The target is a DUF4286 family protein from Riemerella anatipestifer.

Target sequence: MSILSLTFHCEQGSISEWKTYFKDGIINYHKETLNLKHYIASEVETDRLQEGTNFNLLLIFETIEDRTIFIKNELPNITTEVEKIFSDRVLIFATLLNPTAYNI

Starting nanobody, numbered sequentially along its chain: QVKLEESGGGSVQAGGSLRLSCAASGHISSNSAMGWFRQVPGKEREGVARIYSNIGLTWYADSVRDRFTISQDNAKNTVYLQMNSLKLEDTAIYYCTLVTPDPDRGGDPLYVWGQGTQVTVSS

This is the structural model for those sequences.
Amino acid sequence: MSILSLTFHCEQGSISEWKTYFKDGIINYHKETLNLKHYIASEVETDRLQEGTNFNLLLIFETIEDRTIFIKNELPNITTEVEKIFSDRVLIFATLLNPTAYNI
Amino acid sequence: QVKLEESGGGSVQAGGSLRLSCAASGHISSNSAMGWFRQVPGKEREGVARIYSNIGLTWYADSVRDRFTISQDNAKNTVYLQMNSLKLEDTAIYYCTLVTPDPDRGGDPLYVWGQGTQVTVSS
């Protein structure tokens, strides 16, 4: 199991548009191109942001190689589309996680 | 604090090539993104290319796709922009950028900008 954690920082003025896009655009994109077995989409709960809010997408892969292939071949389509629609109003932060323990 | 040091700008004939470099110094989070913006005088800055440090993911503006290549040397905290098949419309000031989530502000993005380097393409 390997995980790609994508955090999208969304500026205050773009939150409503982003919520629609995140659910309908990014989630539907996975269904239509390269289907991941498991993902978790979340709005990040925090009171420390000065403006905007964060959204997270955990993408769960069977192997590190499957994650690497996704990052190379599929993730650019997502990030290019986000940049075209939102420009610098949404930022993408990526974290690679390799689980050491889980019970789910 | 992070500082960005740019190099490699200059003048070139249309169809030629240039390579920009940007070295980042200081503590850099593994989930940072580095990239390049450009600005033509009198116009807004536009994104050119971006690389996500820990996954090597690249993004390019449509106007430069297939002509420009961004790459990184993580051991040196340096990103490169290889610019091939340069056109007159690529003439601009090119700015290196780094954006990092700020842990002291709940993950608000922190931007660092370079001083900019002039790229001039002539016919």
């Amino acid at each position: 199991m390997s995980i790609l954690s994508l955090t999208f920082h969304c500026e205050q003025g773009s939150i409503s548009e982003w919520k629609t896009y995140f659910k309908d655009g990014i989630i539907n994109y996975h269904k239509e191109t390269l289907n991941l077995k498991h993902y978790i989409a979340s709005e990040v709960e925090t009171d420390r942001l000065q403006e905007g809010t964060n959204f997270n997408l955990l993408l769960i892969f069977e192997t590190i190689e499957d994650r690497t292939i996704f990052i190379k071949n599929e993730l650019p389509n997502i990030t290019t589309e986000v940049e075209k629609i939102f420009s610098d109003r949404v930022l993408i932060f990526a974290t690679l996680l390799n689980p050491t323990a889980y019970n789910i | 604090q992070v500082k960005l040091e740019e190099s490699g700008g200059g003048s070139v004939q249309a169809g030629g090539s240039l390579r920009l470099s940007c070295a980042a110094s200081g503590h850099i989070s593994s989930n940072s993104a580095m990239g390049w913006f450009r600005q033509v005088p009198g116009k807004e800055r536009e994104g050119v290319a971006r690389i996500y440090s820990n996954i090597g993911l690249t993004w390019y503006a449509d106007s430069v796709r297939d002509r420009f290549t961004i790459s990184q040397d993580n051991a040196k905290n340096t990103v490169y922009l290889q610019m091939n098949s340069l056109k007159l419309e690529d003439t601009a000031i090119y700015y290196c950028t780094l954006v990092t989530p700020d842990p002291d502000r709940g993950g608000d993005p922190l931007y660092v900008w370079g001083q900019g380097t002039q790229v001039t393409v002539s016919s």

All structures and effects described here are computed, with outcomes drawn from comparing modelled interfaces rather than from measurements.

## Trial 1

What does Arg50Tyr/Tyr52Phe do in the binder's CDR2?

Result: Predicted affinity falls, and the starting design remains the incumbent. In that design, Arg50 forms a salt bridge with target Glu83, and Tyr52 rests against target Ile92. The mutations remove a charge and a hydroxyl, but the variant cannot be placed reliably, so the cause is uncertain.

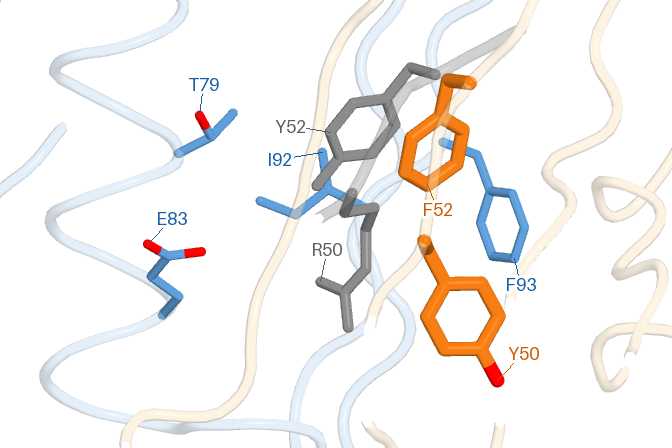
Arg50Tyr/Tyr52Phe near target Glu83 and Ile92, with old side chains gray, new ones orange and target residues blue. Here and below, any dashes link polar atoms that lie close in one sampled model; a bond that most other predictions lack is treated as absent in the text.

## Trial 2

How does Tyr52Asp/Pro103Gln fare?

Result: The pair is predicted to be tolerated but brings no gain, so it is not kept. Asp52 gives up tyrosine's contact with target Ile92 and only grazes Ala94. Binder Arg65 gains a salt bridge with target Glu83, which may compensate. CDR3 position 103 makes no lasting contact as either residue.

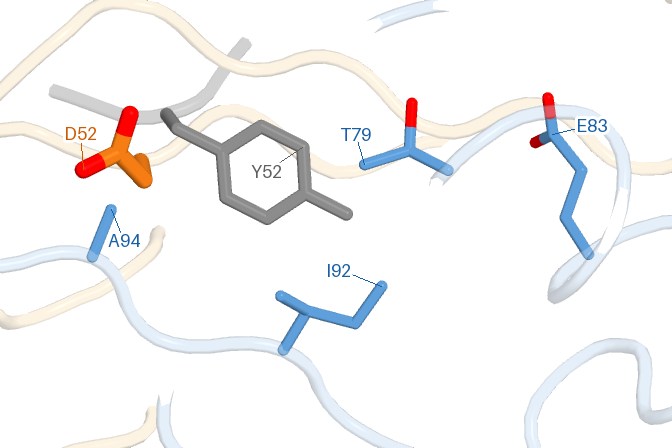
Tyr52Asp with target Glu83, Ile92 and Ala94.

## Trial 3

What happens with Pro101Glu in CDR3?

Result: Computed binding is about level, and the incumbent stays. Glutamate lies against target Phe93 as proline does, presumably through its carbon stem. Small changes elsewhere may cancel out: binder Trp59 gains a hydrogen bond to target Thr80, for example, while binder Leu57 leaves target Thr79.

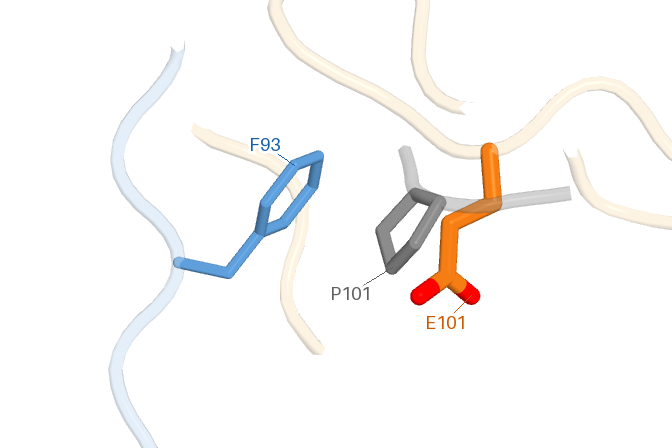
Pro101Glu beside target Phe93.

## Trial 4

What is the effect of Tyr52Arg/Asp108Glu?

Result: This variant is expected to be a much weaker binder and is discarded. The incumbent's Asp108, in CDR3, touches target Leu49 and hydrogen-bonds to the Gln50 backbone. Glutamate lengthens that side chain, while Arg52 brings a charge to a position that faces the target's hydrophobic Ile92. Without a dependable pose, neither can be singled out.

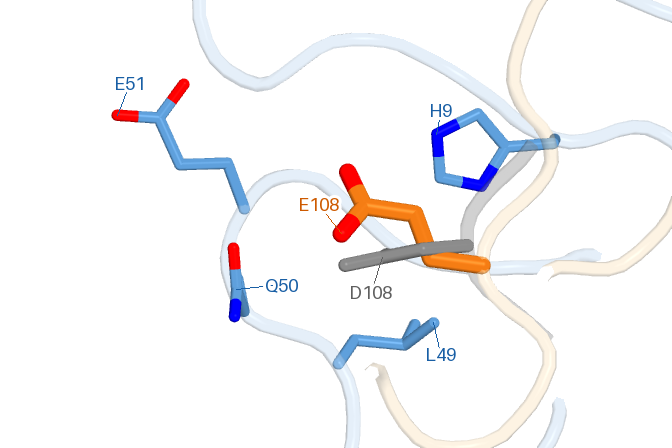
Asp108Glu laid onto the incumbent's pose, with target Leu49, Gln50 and Glu51.

## Trial 5

How does the calculation treat Arg50Asn/Val99Thr?

Result: It disfavors the pair, which is dropped. Asparagine cannot reproduce Arg50's salt bridge with target Glu83, and threonine adds a hydroxyl where CDR3's Val99 meets target Phe93. Either could be costly, but the modelled complex is too uncertain to tell.

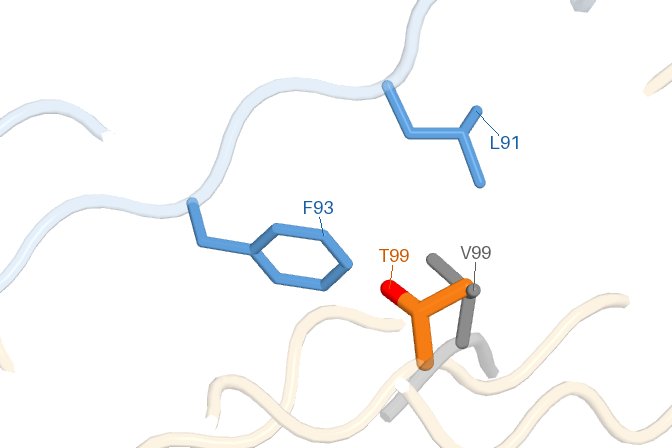
Val99Thr near target Leu91 and Phe93.

## Trial 6

What comes of Leu57Ile/Gly107Leu?

Result: Computed binding goes down, so the incumbent stands. CDR2's Leu57 lies along a target helix at Leu75, Pro76 and Thr79, and CDR3's Gly107 brushes target Leu49 and Asn54. Altered branching at 57 or added bulk at 107 might fit poorly, though no trustworthy pose shows this.

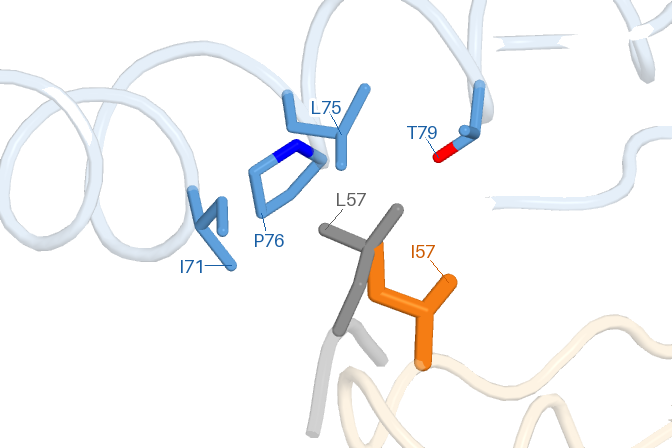
Leu57Ile beside target Leu75, Pro76 and Thr79.

## Trial 7

What does Asn54Glu/Ile55Arg do in CDR2?

Result: The pair is predicted to be damaging and is set aside. Binder Asn54 hydrogen-bonds to the backbone of target Ala94, while Ile55 covers Ala94 and Leu96. Charges may suit this largely nonpolar patch badly, although the variant's placement is unresolved.

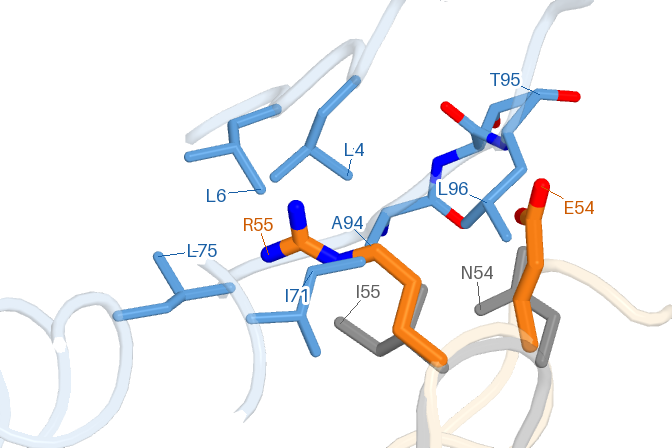
Asn54Glu/Ile55Arg laid onto the incumbent's pose, near target Ile71, Ala94 and Leu96.

## Trial 8

How does Asn54Thr/Pro103Ala compare?

Result: Predicted affinity hardly moves, and neither mutation is kept. Binder position 54 trades its hydrogen bond to target Ala94 for packing against Leu96, apparently an even exchange. Position 103 again has no consistent partner.

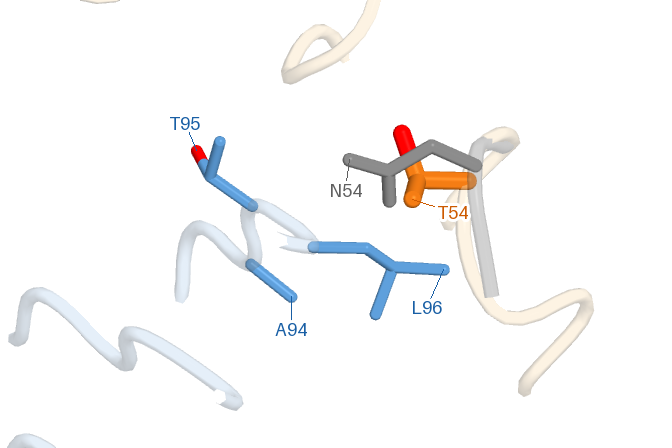
Asn54Thr with target Ala94, Thr95 and Leu96.

## Trial 9

What does Leu57Val do alone?

Result: The calculation disfavors it, and leucine stays. Valine is shorter and branches nearer the backbone, so it may fit less well against target Leu75, Pro76 and Thr79. The loss belongs to this mutation, but an uncertain pose leaves the mechanism open.

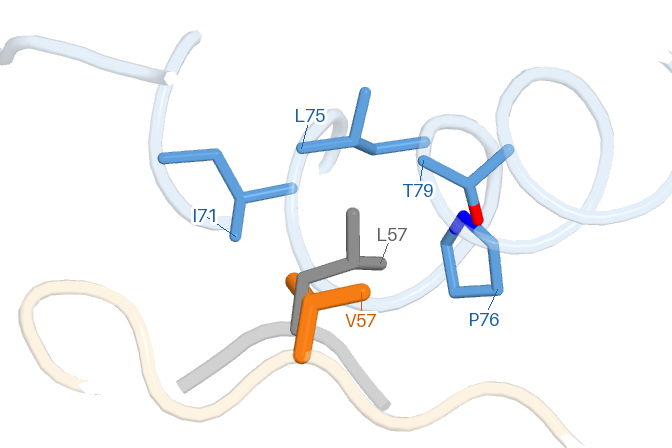
Leu57Val beside target Leu75, Pro76 and Thr79.

## Trial 10

What follows from Tyr52Met?

Result: Computed binding is essentially unchanged, so the incumbent is retained. Methionine takes over tyrosine's packing against target Ile92, though binder Ile55 loses touch with target Ala94. An aromatic ring seems unnecessary at position 52 in this design.

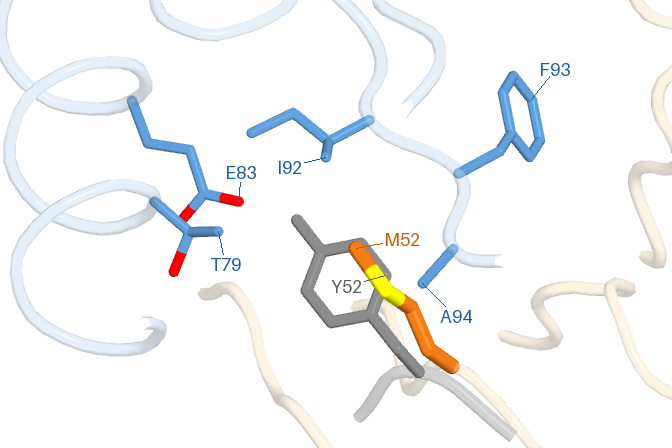
Tyr52Met near target Ile92, Phe93 and Ala94.

## Trial 11

How does Tyr52Ile/Leu57Pro perform?

Result: It is expected to be a weaker binder and is not adopted. The mutations alter the residues facing target Ile92 and the helix around Leu75, and proline also constrains the backbone. Trial 9 casts suspicion on position 57, but there is no reliable pose to examine.

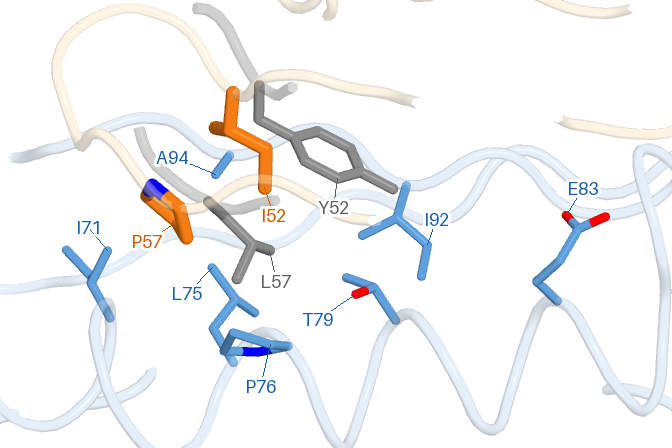
Tyr52Ile/Leu57Pro with target Leu75, Pro76, Thr79 and Ile92.

## Trial 12

What is the effect of Ile55Val/Pro101Leu?

Result: Predicted affinity rises, making this the new incumbent. Val55 keeps the contact with target Ala94 and exchanges Leu96 for Ile71. Leu101 stays on target Phe93 and also reaches Thr7.

Elsewhere in the binder, Asn31 settles against target Phe93, Tyr52 hydrogen-bonds to the Ile92 backbone, and Arg50 now lies on Leu91. A closer fit to the target's strands may explain the gain, though neither mutation can be credited alone.

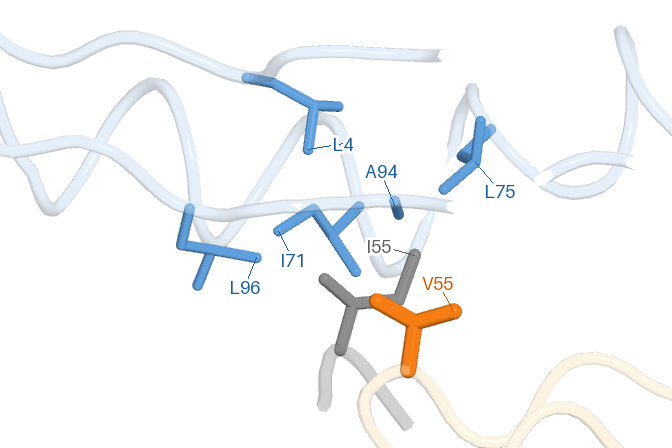
Ile55Val among target Ile71, Ala94 and Leu96.

## Trial 13

What does Leu57Val do in this background?

Result: Computed binding goes down, and the mutation is rejected. Valine still touches target Leu75 and Thr79 and adds Pro76, so its own contacts do not explain the loss. Binder Arg50 and Tyr52, however, give up packing on target Leu91 and hydrogen bonding to Ile92, respectively, and both engage Glu83. The shorter side chain may draw CDR2 toward the helix at the strand's expense.

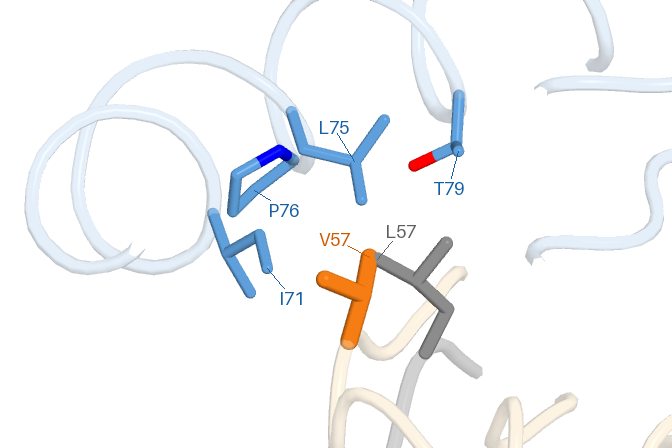
Leu57Val with target Ile71, Leu75, Pro76 and Thr79.

## Trial 14

How does Ser32Arg/Arg50Ile fare?

Result: The pair is predicted to be damaging and goes no further. CDR1 position 32 only skims target Phe93 before and after, while Ile50 keeps little of arginine's contact with target Leu91. In CDR3, Asp102 and Asp104 lose their salt bridges to target Arg48, and Arg105 its hydrogen bond to Thr7. These losses may matter, but either mutation could be responsible.

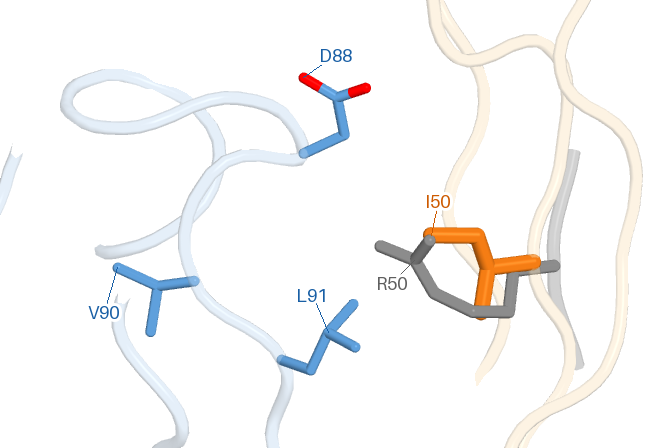
Arg50Ile near target Asp88, Val90 and Leu91.

## Trial 15

What happens with Asp108Tyr?

Result: It is strongly favored by the calculation and becomes the incumbent. Aspartate touches target Leu49 and Gln50 and hydrogen-bonds to the backbone of Gln50 and Glu51. Tyrosine instead packs against Leu49 and Glu51 and hydrogen-bonds to Glu51. The gain plausibly comes from covering more of this loop while removing a negative charge beside a glutamate.

Binder Ala33 also meets target Phe93, Leu101 moves from Thr7 to His9, and the Gly106 backbone bonds to target Asn54. The improvement comes despite losing binder Val99's contact with Phe93 and Asp102's salt bridge to Arg48.

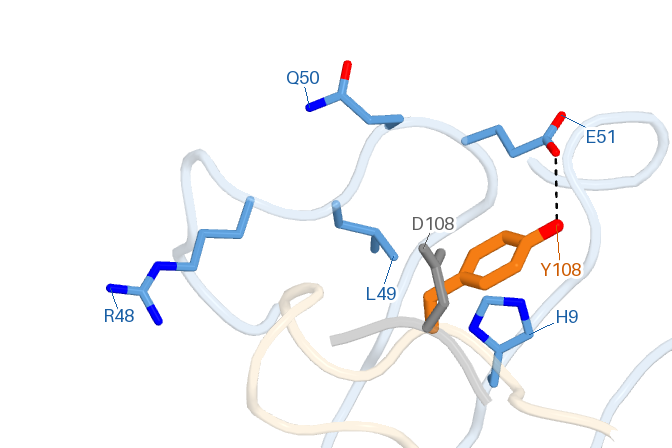
Asp108Tyr with target Leu49, Gln50 and Glu51.

## Trial 16

What comes of Asn31Thr/Asn54Ser?

Result: Predicted affinity falls, leaving the incumbent in place. CDR1's Asn31 lies against target Phe93 and hydrogen-bonds to Thr95 and the Ala94 backbone, whereas threonine merely touches Thr95. Binder Ala33 also leaves Phe93. Because Ser54 preserves its bond to target Ala94, position 31 is the likelier cause, though it is not tested alone.

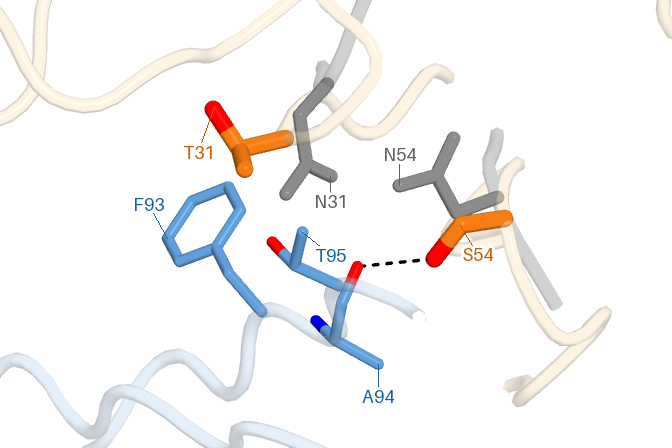
Asn31Thr/Asn54Ser beside target Phe93, Ala94 and Thr95.

## Trial 17

How does Leu57Val/Tyr111Arg compare?

Result: Computed binding goes down sharply, and the pair is discarded. Val57 adds target Pro76 to its helix contacts, and CDR3's Arg111 grazes target Asp88 as well as Leu91, which tyrosine also only brushes. The whole binder shifts: Arg50 and Tyr52 engage target Glu83, Asn31 loses its hydrogen bonds to Ala94 and Thr95, and Ala33 leaves Phe93. This echoes trial 13, but Arg111 may contribute too.

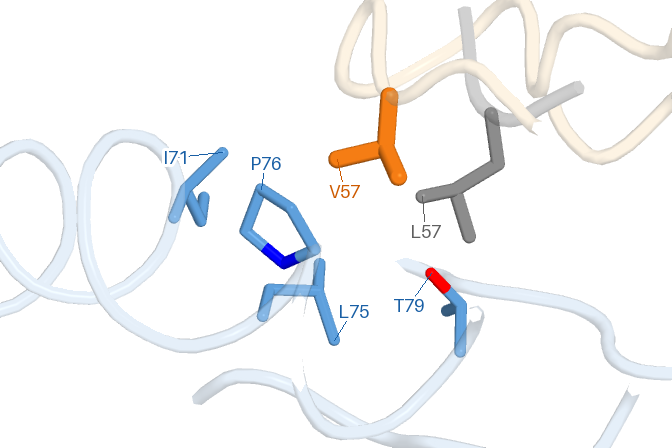
Leu57Val against target Leu75, Pro76 and Thr79.

## The overall best design

The design from trial 15 carries Ile55Val/Pro101Leu/Asp108Tyr. It has a confidently modelled interface and is expected to be a much stronger binder than the starting nanobody.

Final sequence: QVKLEESGGGSVQAGGSLRLSCAASGHISSNSAMGWFRQVPGKEREGVARIYSNVGLTWYADSVRDRFTISQDNAKNTVYLQMNSLKLEDTAIYYCTLVTLDPDRGGYPLYVWGQGTQVTVSS

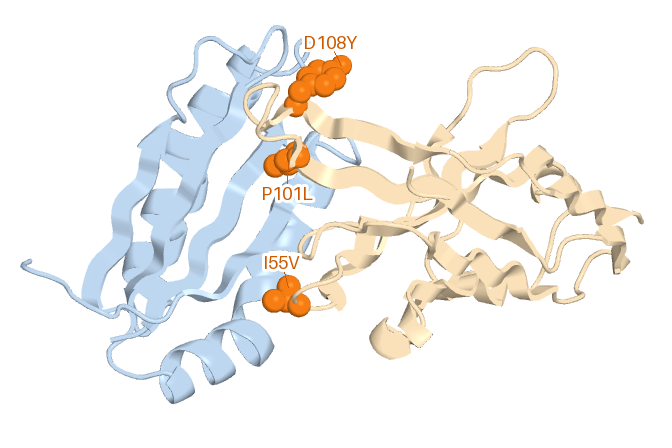
The whole final complex, with the target pale blue, the binder pale orange and the mutated side chains as orange spheres.

## What the target wants

The predictions favor close coverage of the target strand from Leu91 to Thr95. Binder Ala33, Leu101 and Pro109 provide nonpolar packing around target Phe93, Leu91 and neighboring His9. Binder Asn31, Tyr52 and Asn54 hydrogen-bond to the strand's backbone, although positions 52 and 54 tolerate some substitutions in the starting design.

On the target's helical side, the calculations favor leucine at binder position 57, against Leu75 and Thr79, with a compact hydrophobic residue at 55 between Ile71 and Ala94. Binder Trp59 and Arg65 supply packing and a positive charge at target Glu83. At the target's Leu49–Glu51 loop, tyrosine at binder position 108 gives the clearest predicted gain from a single mutation, combining a broad ring with a hydrogen bond.

The predictions argue most clearly against shortening Leu57 to valine. Evidence from paired mutations also cautions against replacing binder Arg50 or Asn31, or putting charges at both 54 and 55. Extra bonds to target Glu83 do not appear to make up for a looser hold on the strand.